The starting design was a 125-residue nanobody that sat with its CDR2 and CDR3 loops against a mostly helical patch of a bacterial HEAT repeat domain-containing protein. All structures and outcomes here were computed, not measured.

Target: MPFLFGKKKPVSENETFVALMQLARRDPDFREQISAILSMDDFHRKSALNSITDNMRMQNAPKDLVRAMESLADDAVAERALELIKNAK

Starting nanobody: QVQLVESGGGSVQAGGSLRLSCAASGQTSSIKLYGWFRQAPGKEREGVAALNVGTGITYYADSVKGRFTVSLDNAKNTVYLQMNSLKPEDTALYYCAAARRKRGWAGRPEYYDYWGQGTQVTVSA

The predicted pose of the binder on its target:
Amino acid sequence: MPFLFGKKKPVSENETFVALMQLARRDPDFREQISAILSMDDFHRKSALNSITDNMRMQNAPKDLVRAMESLADDAVAERALELIKNAK
Amino acid sequence: QVQLVESGGGSVQAGGSLRLSCAASGQTSSIKLYGWFRQAPGKEREGVAALNVGTGITYYADSVKGRFTVSLDNAKNTVYLQMNSLKPEDTALYYCAAARRKRGWAGRPEYYDYWGQGTQVTVSA
Repeated sequence: MPFLFGKKKPVSENETFVALMQLARRDPDFREQISAILSMDDFHRKSALNSITDNMRMQNAPKDLVRAMESLADDAVAERALELIKNAK
Repeated sequence: QVQLVESGGGSVQAGGSLRLSCAASGQTSSIKLYGWFRQAPGKEREGVAALNVGTGITYYADSVKGRFTVSLDNAKNTVYLQMNSLKPEDTALYYCAAARRKRGWAGRPEYYDYWGQGTQVTVSA
């Protein structure tokens, strides 16, 4: 287990992704908002994420949370996030 | 205890802009959610916009998306509502509200712990 960290994505990215999903589980407004964004085509999803993360930075949101939101621009990450949100209800 | 004082209301012609302010005082570090609500005569109080303090994520009623922007200046403990492209149907008494945690839908008044007294916005045709 420990030696895998040198060959995989940083642990901090995994931890912030989990925190983002936990927020979606607890916050029905956020869950609805993010589900809609994750269902958009690639261009519109990236555009919406840029707008949201720009605002989050203006509000001094935690940088790791902003990075987790930005990671949803990646198709595979977005697909996994949407699956987790839909299965969590 | 938290006190909220709204300001910036007034009269404006349709298409105009106003910026509302809500100065928060007291134990403001306990606040996790700020919300703006409005109530027109004979109507129920409705959620307009909200901001999660810890995440910086904002929420908007469909009727105001793209026209209204909520923001927070943490240094001043002041929440703003920038209202652009105003319409006569935006005429209402606007309230600032705050909650110690987000307990559900940000548009539900019953989830907020503290309320201001309101500021009037009047939009003429």

Numbering is sequential along each chain, with no antibody scheme. In CDR2, T55 lay against target L23 and L65, I57 against target F30 and M56, and Y59 against target D27, D29 and F30. CDR3 met the target's acidic stretch from D27 to E32, and framework L72 made a backbone hydrogen bond to target Q59. Each step was compared with the incumbent, the best design so far.

## Step 1: A106P

A106 in CDR3 made a backbone hydrogen bond to target D29. In this model, A106P appeared to leave the nanobody far worse at binding. No reliable pose emerged. Proline lacks an amide hydrogen and restricts the backbone, either of which could have disrupted that bond.

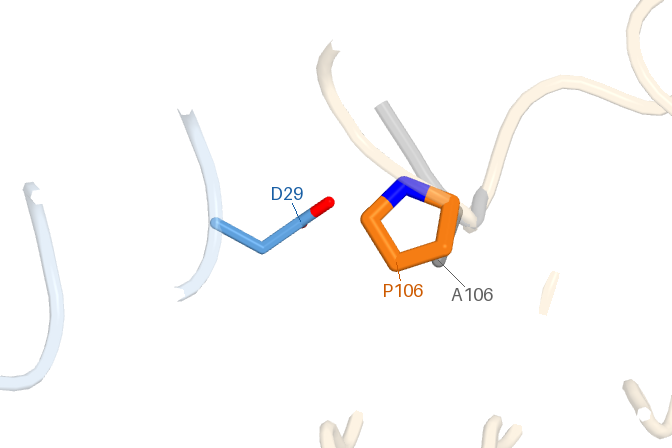
A106P laid onto the earlier pose beside target D29, with the old side chain gray, the new one orange and the target blue. These views use one predicted model apiece and draw its polar contacts as dashes; the discussion ignores those that don't recur across predictions.

## Step 2: G54I/Y59D/A106H

G54 in CDR2 grazed target P62, Y59 hydrogen-bonded to target D27 besides its packing, and A106 bonded to target D29. With G54I/Y59D/A106H swapped in, the design ended up a much weaker predicted binder. It could not be placed confidently. Trading a ring for a carboxylate beside two aspartates was one plausible cause.

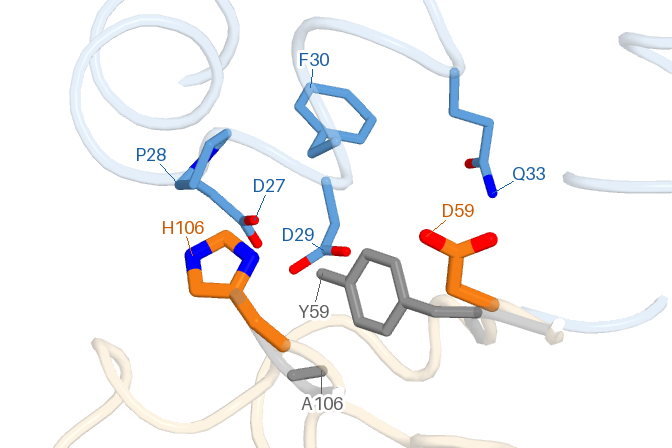
Y59D/A106H on the earlier pose, near target D27, D29 and F30.

## Step 3: L51N/G56R/Y59L

Within CDR2, L51 touched target Q59, G56 made a backbone hydrogen bond to target N55, and Y59 covered target D27, D29 and F30. For L51N/G56R/Y59L, predicted binding worsened sharply. The pose became uncertain, perhaps through crowding by arginine or loss of the ring.

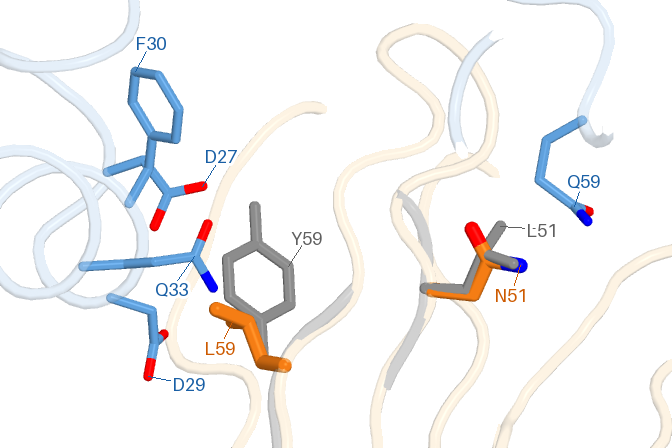
L51N/Y59L on the earlier pose, near target D27, F30 and Q59.

## Step 4: T55D/W105R

T55 rested on target L23 and L65, and W105 in CDR3 on target P28, D29 and E32. Where T55D/W105R was made, modelled affinity fell steeply. No dependable complex resulted. A charge against two leucines was probably costly, though this step did not separate the substitutions.

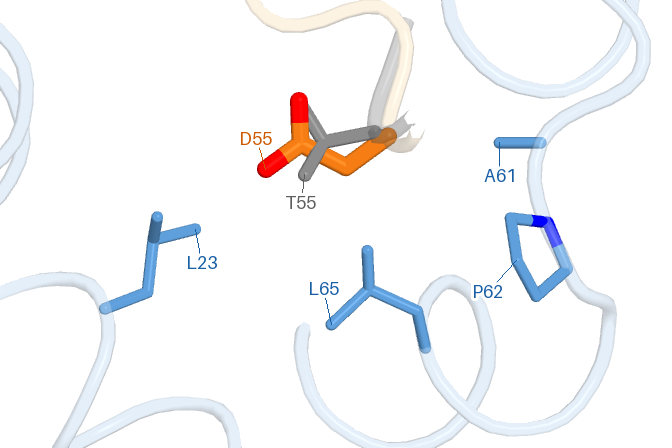
T55D on the earlier pose, near target L23 and L65.

## Step 5: G56V/Y59A/K102R

K102 in CDR3 formed salt bridges with target D27 and D29, which Y59 also touched, while G56 bonded to target N55. In this model, G56V/Y59A/K102R left binding far poorer. The placement was unreliable. Arginine kept the charge, so suspicion fell more on the two CDR2 changes.

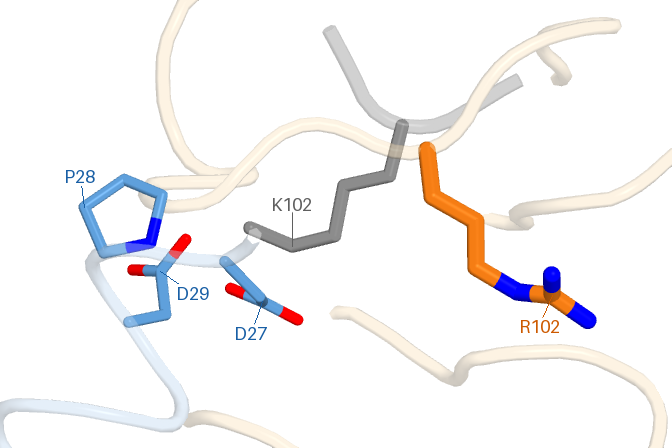
K102R on the earlier pose, near target D27, P28 and D29.

## Step 6: G54D

G54 only brushed target P62. With G54D swapped in, the design ended up a stronger predicted binder and replaced the start as incumbent. The aspartate likewise only brushed P62, so the contacts did not explain the gain.

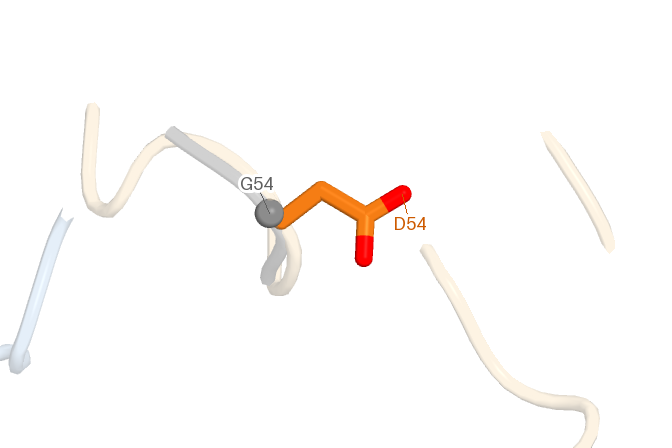
G54D, with no target residue close enough to draw.

## Step 7: T58A/Y59F/G104Q

T58 in CDR2 had a backbone hydrogen bond to target Q33 and a further hydrogen bond to target N55. Y59 bonded to target D27, and G104 in CDR3 skimmed target P28 and D29. For T58A/Y59F/G104Q, computed binding worsened greatly. No convincing pose remained. Losing two hydroxyls or a flexible glycine could have been responsible.

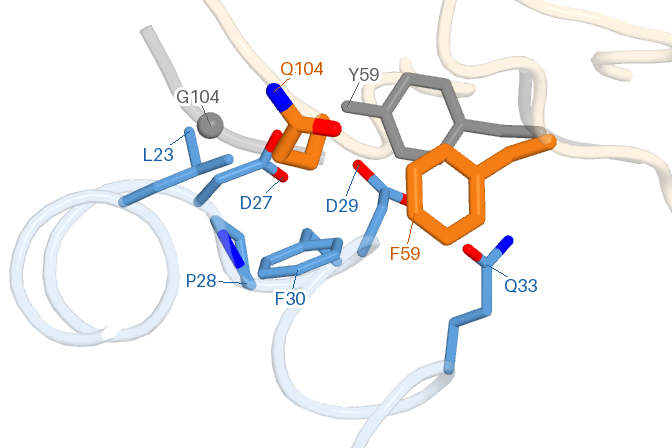
Y59F/G104Q on the earlier pose, near target D27, P28, D29 and F30.

## Step 8: T55N

T55 packed against target L23 and L65. Where T55N alone was made, predicted affinity plunged. The model found no trustworthy pose. Asparagine lacks threonine's methyl group and branching near the backbone, so the leucines probably preferred a compact, partly nonpolar neighbor, consistent with step 4.

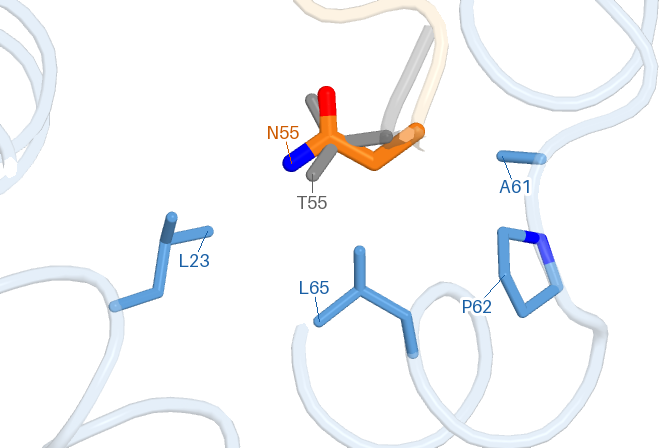
T55N on the earlier pose, near target L23 and L65.

## Step 9: K32S

The nanobody's K32, in CDR1, had no lasting target contact. In this model, K32S appeared to make binding far worse. The pose was uncertain, and direct contacts offered no explanation. The lysine may have supported the loops or complemented the target's negative charge.

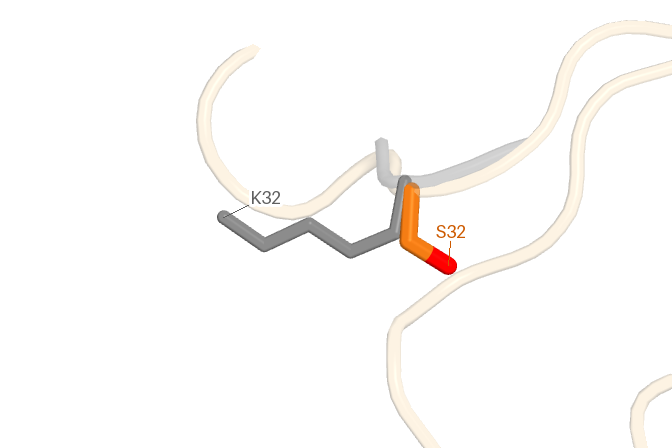
K32S on the earlier pose, with no target residue close enough to draw.

## Step 10: T58N/W105R/G107S

T58 bonded to target Q33 and N55, W105 lay on target P28, D29 and E32, and G107 in CDR3 had no regular partner. With T58N/W105R/G107S swapped in, the design became a stronger predicted binder and the incumbent.

R105 still packed against target P28 and formed salt bridges with target D29 and E32. N58 kept only the backbone bond to target Q33, which Y59 now also touched, and S107 stayed free. Charge pairing was the likeliest benefit, though no variant isolated it.

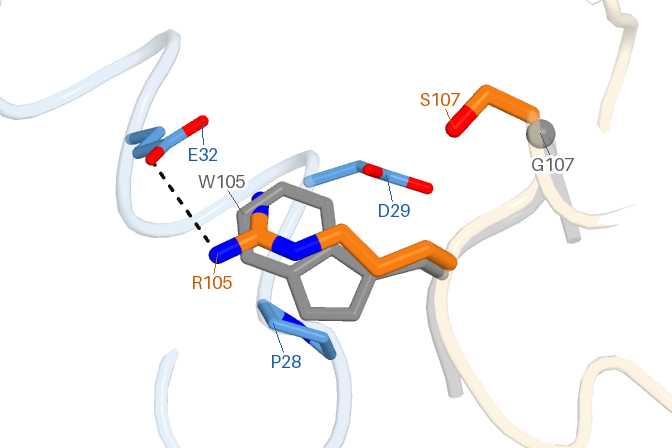
W105R/G107S, with target P28, D29 and E32.

## Step 11: Y111S

Y111 in CDR3 made no consistent target contact. Where Y111S was made, predicted affinity was roughly preserved, and the incumbent stayed. Serine found no partner either. L51 lost its contact with target Q59 and Y59 its hydrogen bond to target D27, suggesting that neither interaction was essential.

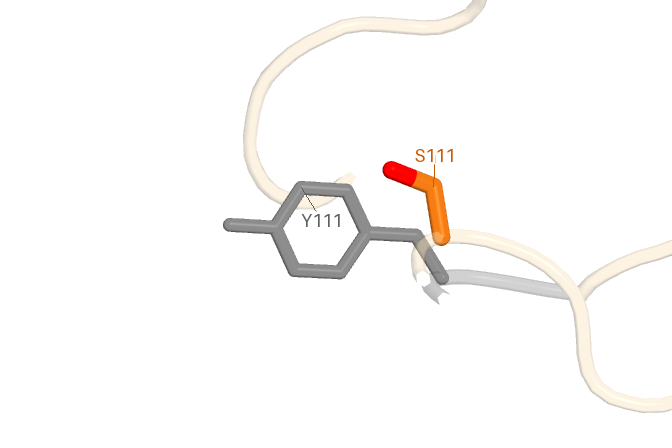
Y111S, with no target residue near enough to show.

## Step 12: N52D/A106K

N52 in CDR2 grazed target D27, and A106 held its backbone bond to target D29. In this model, N52D/A106K appeared to improve binding, and both were carried forward.

K106 kept the backbone bond, packed against target D29 and formed salt bridges with target D27 and D29. These plausibly outweighed repulsion between binder D52 and target D27. Also lost were L51's contact with target Q59, and both Y59's hydrogen bond and K102's packing with target D27.

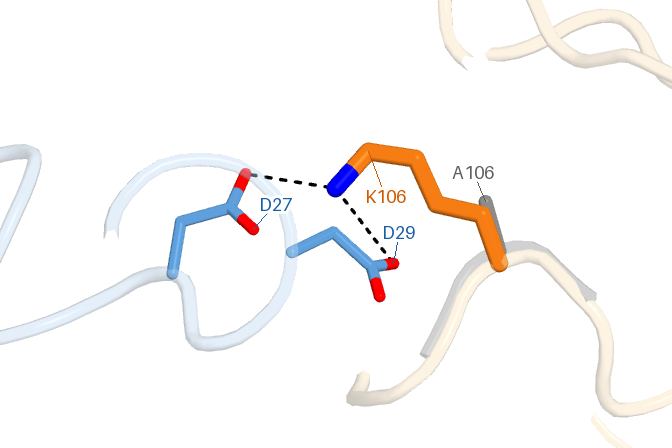
A106K, with target D27 and D29.

## Step 13: L51S

By now L51 had no steady hold on the target. With L51S swapped in, the design ended up a stronger predicted binder and became the incumbent. Serine made no lasting contact either, leaving the gain unexplained by the interface.

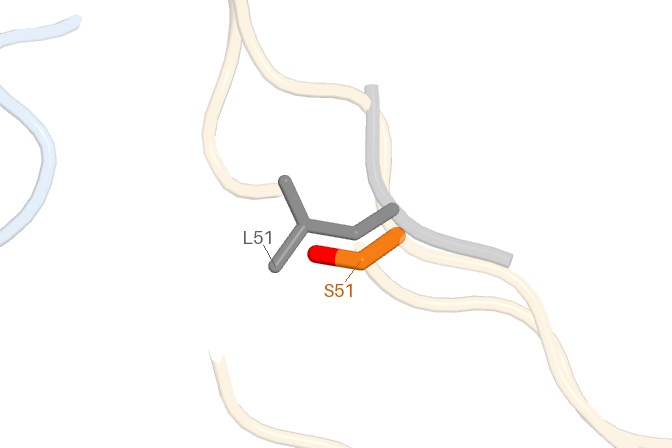
L51S, with no target residue close enough to draw.

## Step 14: V53I/Y59I/R105D

V53 in CDR2 brushed target Q59, and Y59 lay on target D29, F30 and Q33. R105 paired with target D29 and E32 and hydrogen-bonded to the backbone of target P28. For V53I/Y59I/R105D, predicted binding worsened severely. No credible pose emerged. Charge reversal beside two acids probably hurt, as may the loss of tyrosine.

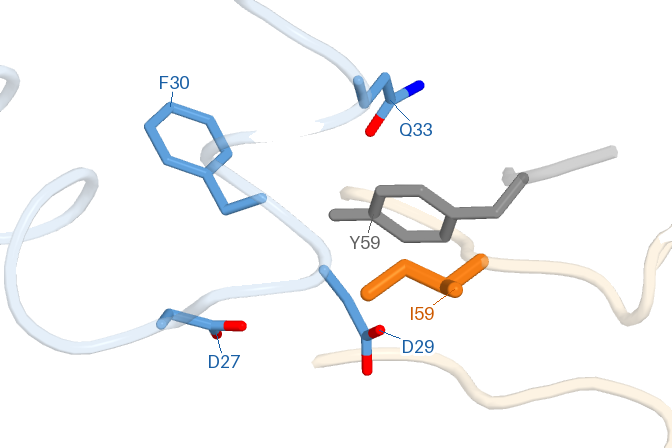
Y59I, with target D27, D29, F30 and Q33.

## Step 15: I57F

I57 nestled against target F30 and M56. Where I57F was made, modelled affinity dropped, and isoleucine was retained. Phenylalanine kept both partners and also reached target I52, L65 and M69, but R105 lost its bond to the backbone of target P28. The larger ring may have shifted the nanobody, gaining local packing at the expense of overall fit.

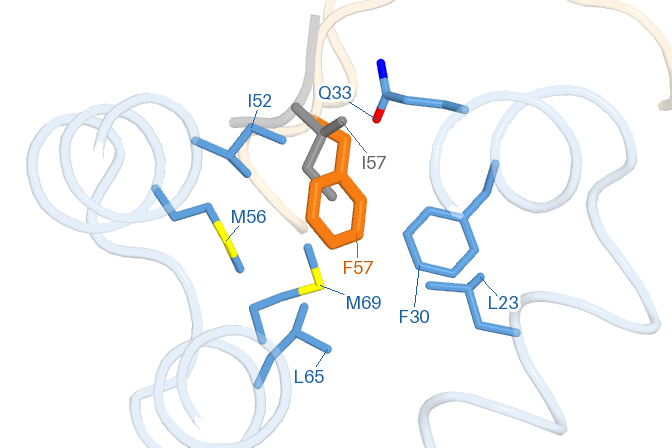
I57F among target F30, I52, M56, L65 and M69.

## Step 16: G104L

G104 lightly touched target P28 and D29. In this model, G104L appeared to leave the nanobody far worse at binding. It had no reliable placement. As step 7 also hinted, the loop may have needed glycine's small size or backbone freedom.

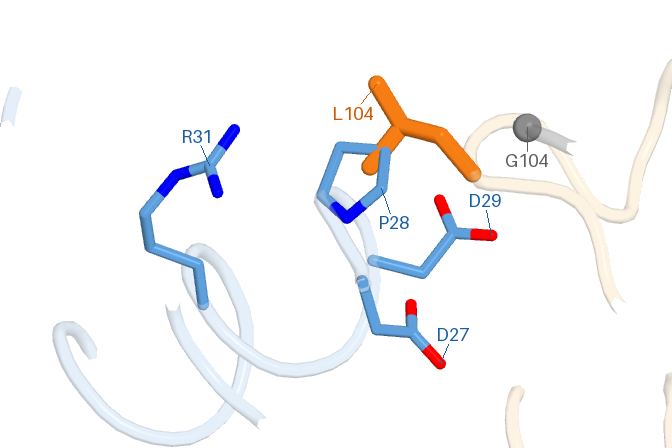
G104L on the earlier pose, near target D27, P28, D29 and R31.

## The resulting design

The best design carried L51S/N52D/G54D/T58N/W105R/A106K/G107S. It was predicted to bind far better than the start, with a confidently modelled interface.

Final nanobody: QVQLVESGGGSVQAGGSLRLSCAASGQTSSIKLYGWFRQAPGKEREGVAASDVDTGINYYADSVKGRFTVSLDNAKNTVYLQMNSLKPEDTALYYCAAARRKRGRKSRPEYYDYWGQGTQVTVSA

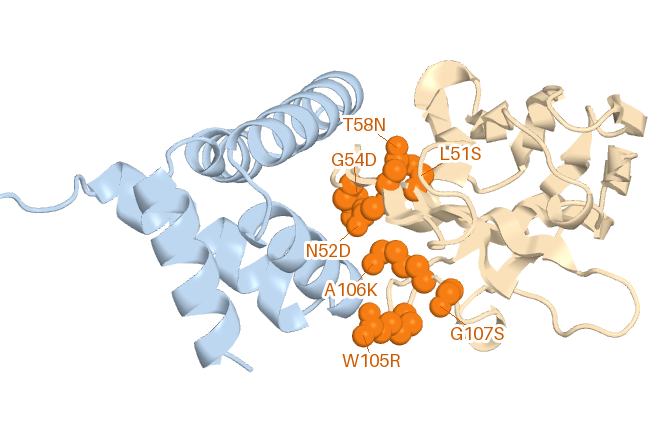
The whole final complex, with the target pale blue, the binder pale orange and side chains that differ from the start as orange spheres.

The predictions favored long, positive side chains at binder positions 105 and 106, facing target D27, D29 and E32. In CDR2 they favored modest nonpolar packing, with T55 on target L65 and I57 on target F30 and M56, alongside the ring of Y59 over target D29, F30 and Q33. Every design replacing that tyrosine fared badly, though each had other substitutions too. Backbone hydrogen bonds from binder positions 56, 58, 72 and 106 completed the interface. Binder S51, D54 and K32 were also preferred, for reasons the contacts did not reveal.

The predictions argued against proline at binder position 106, bulk at 104, asparagine at 55 and phenylalanine at 57. Less directly, since they came in combinations, acids at 55, 59 or 105 and replacements for G56 also looked best avoided.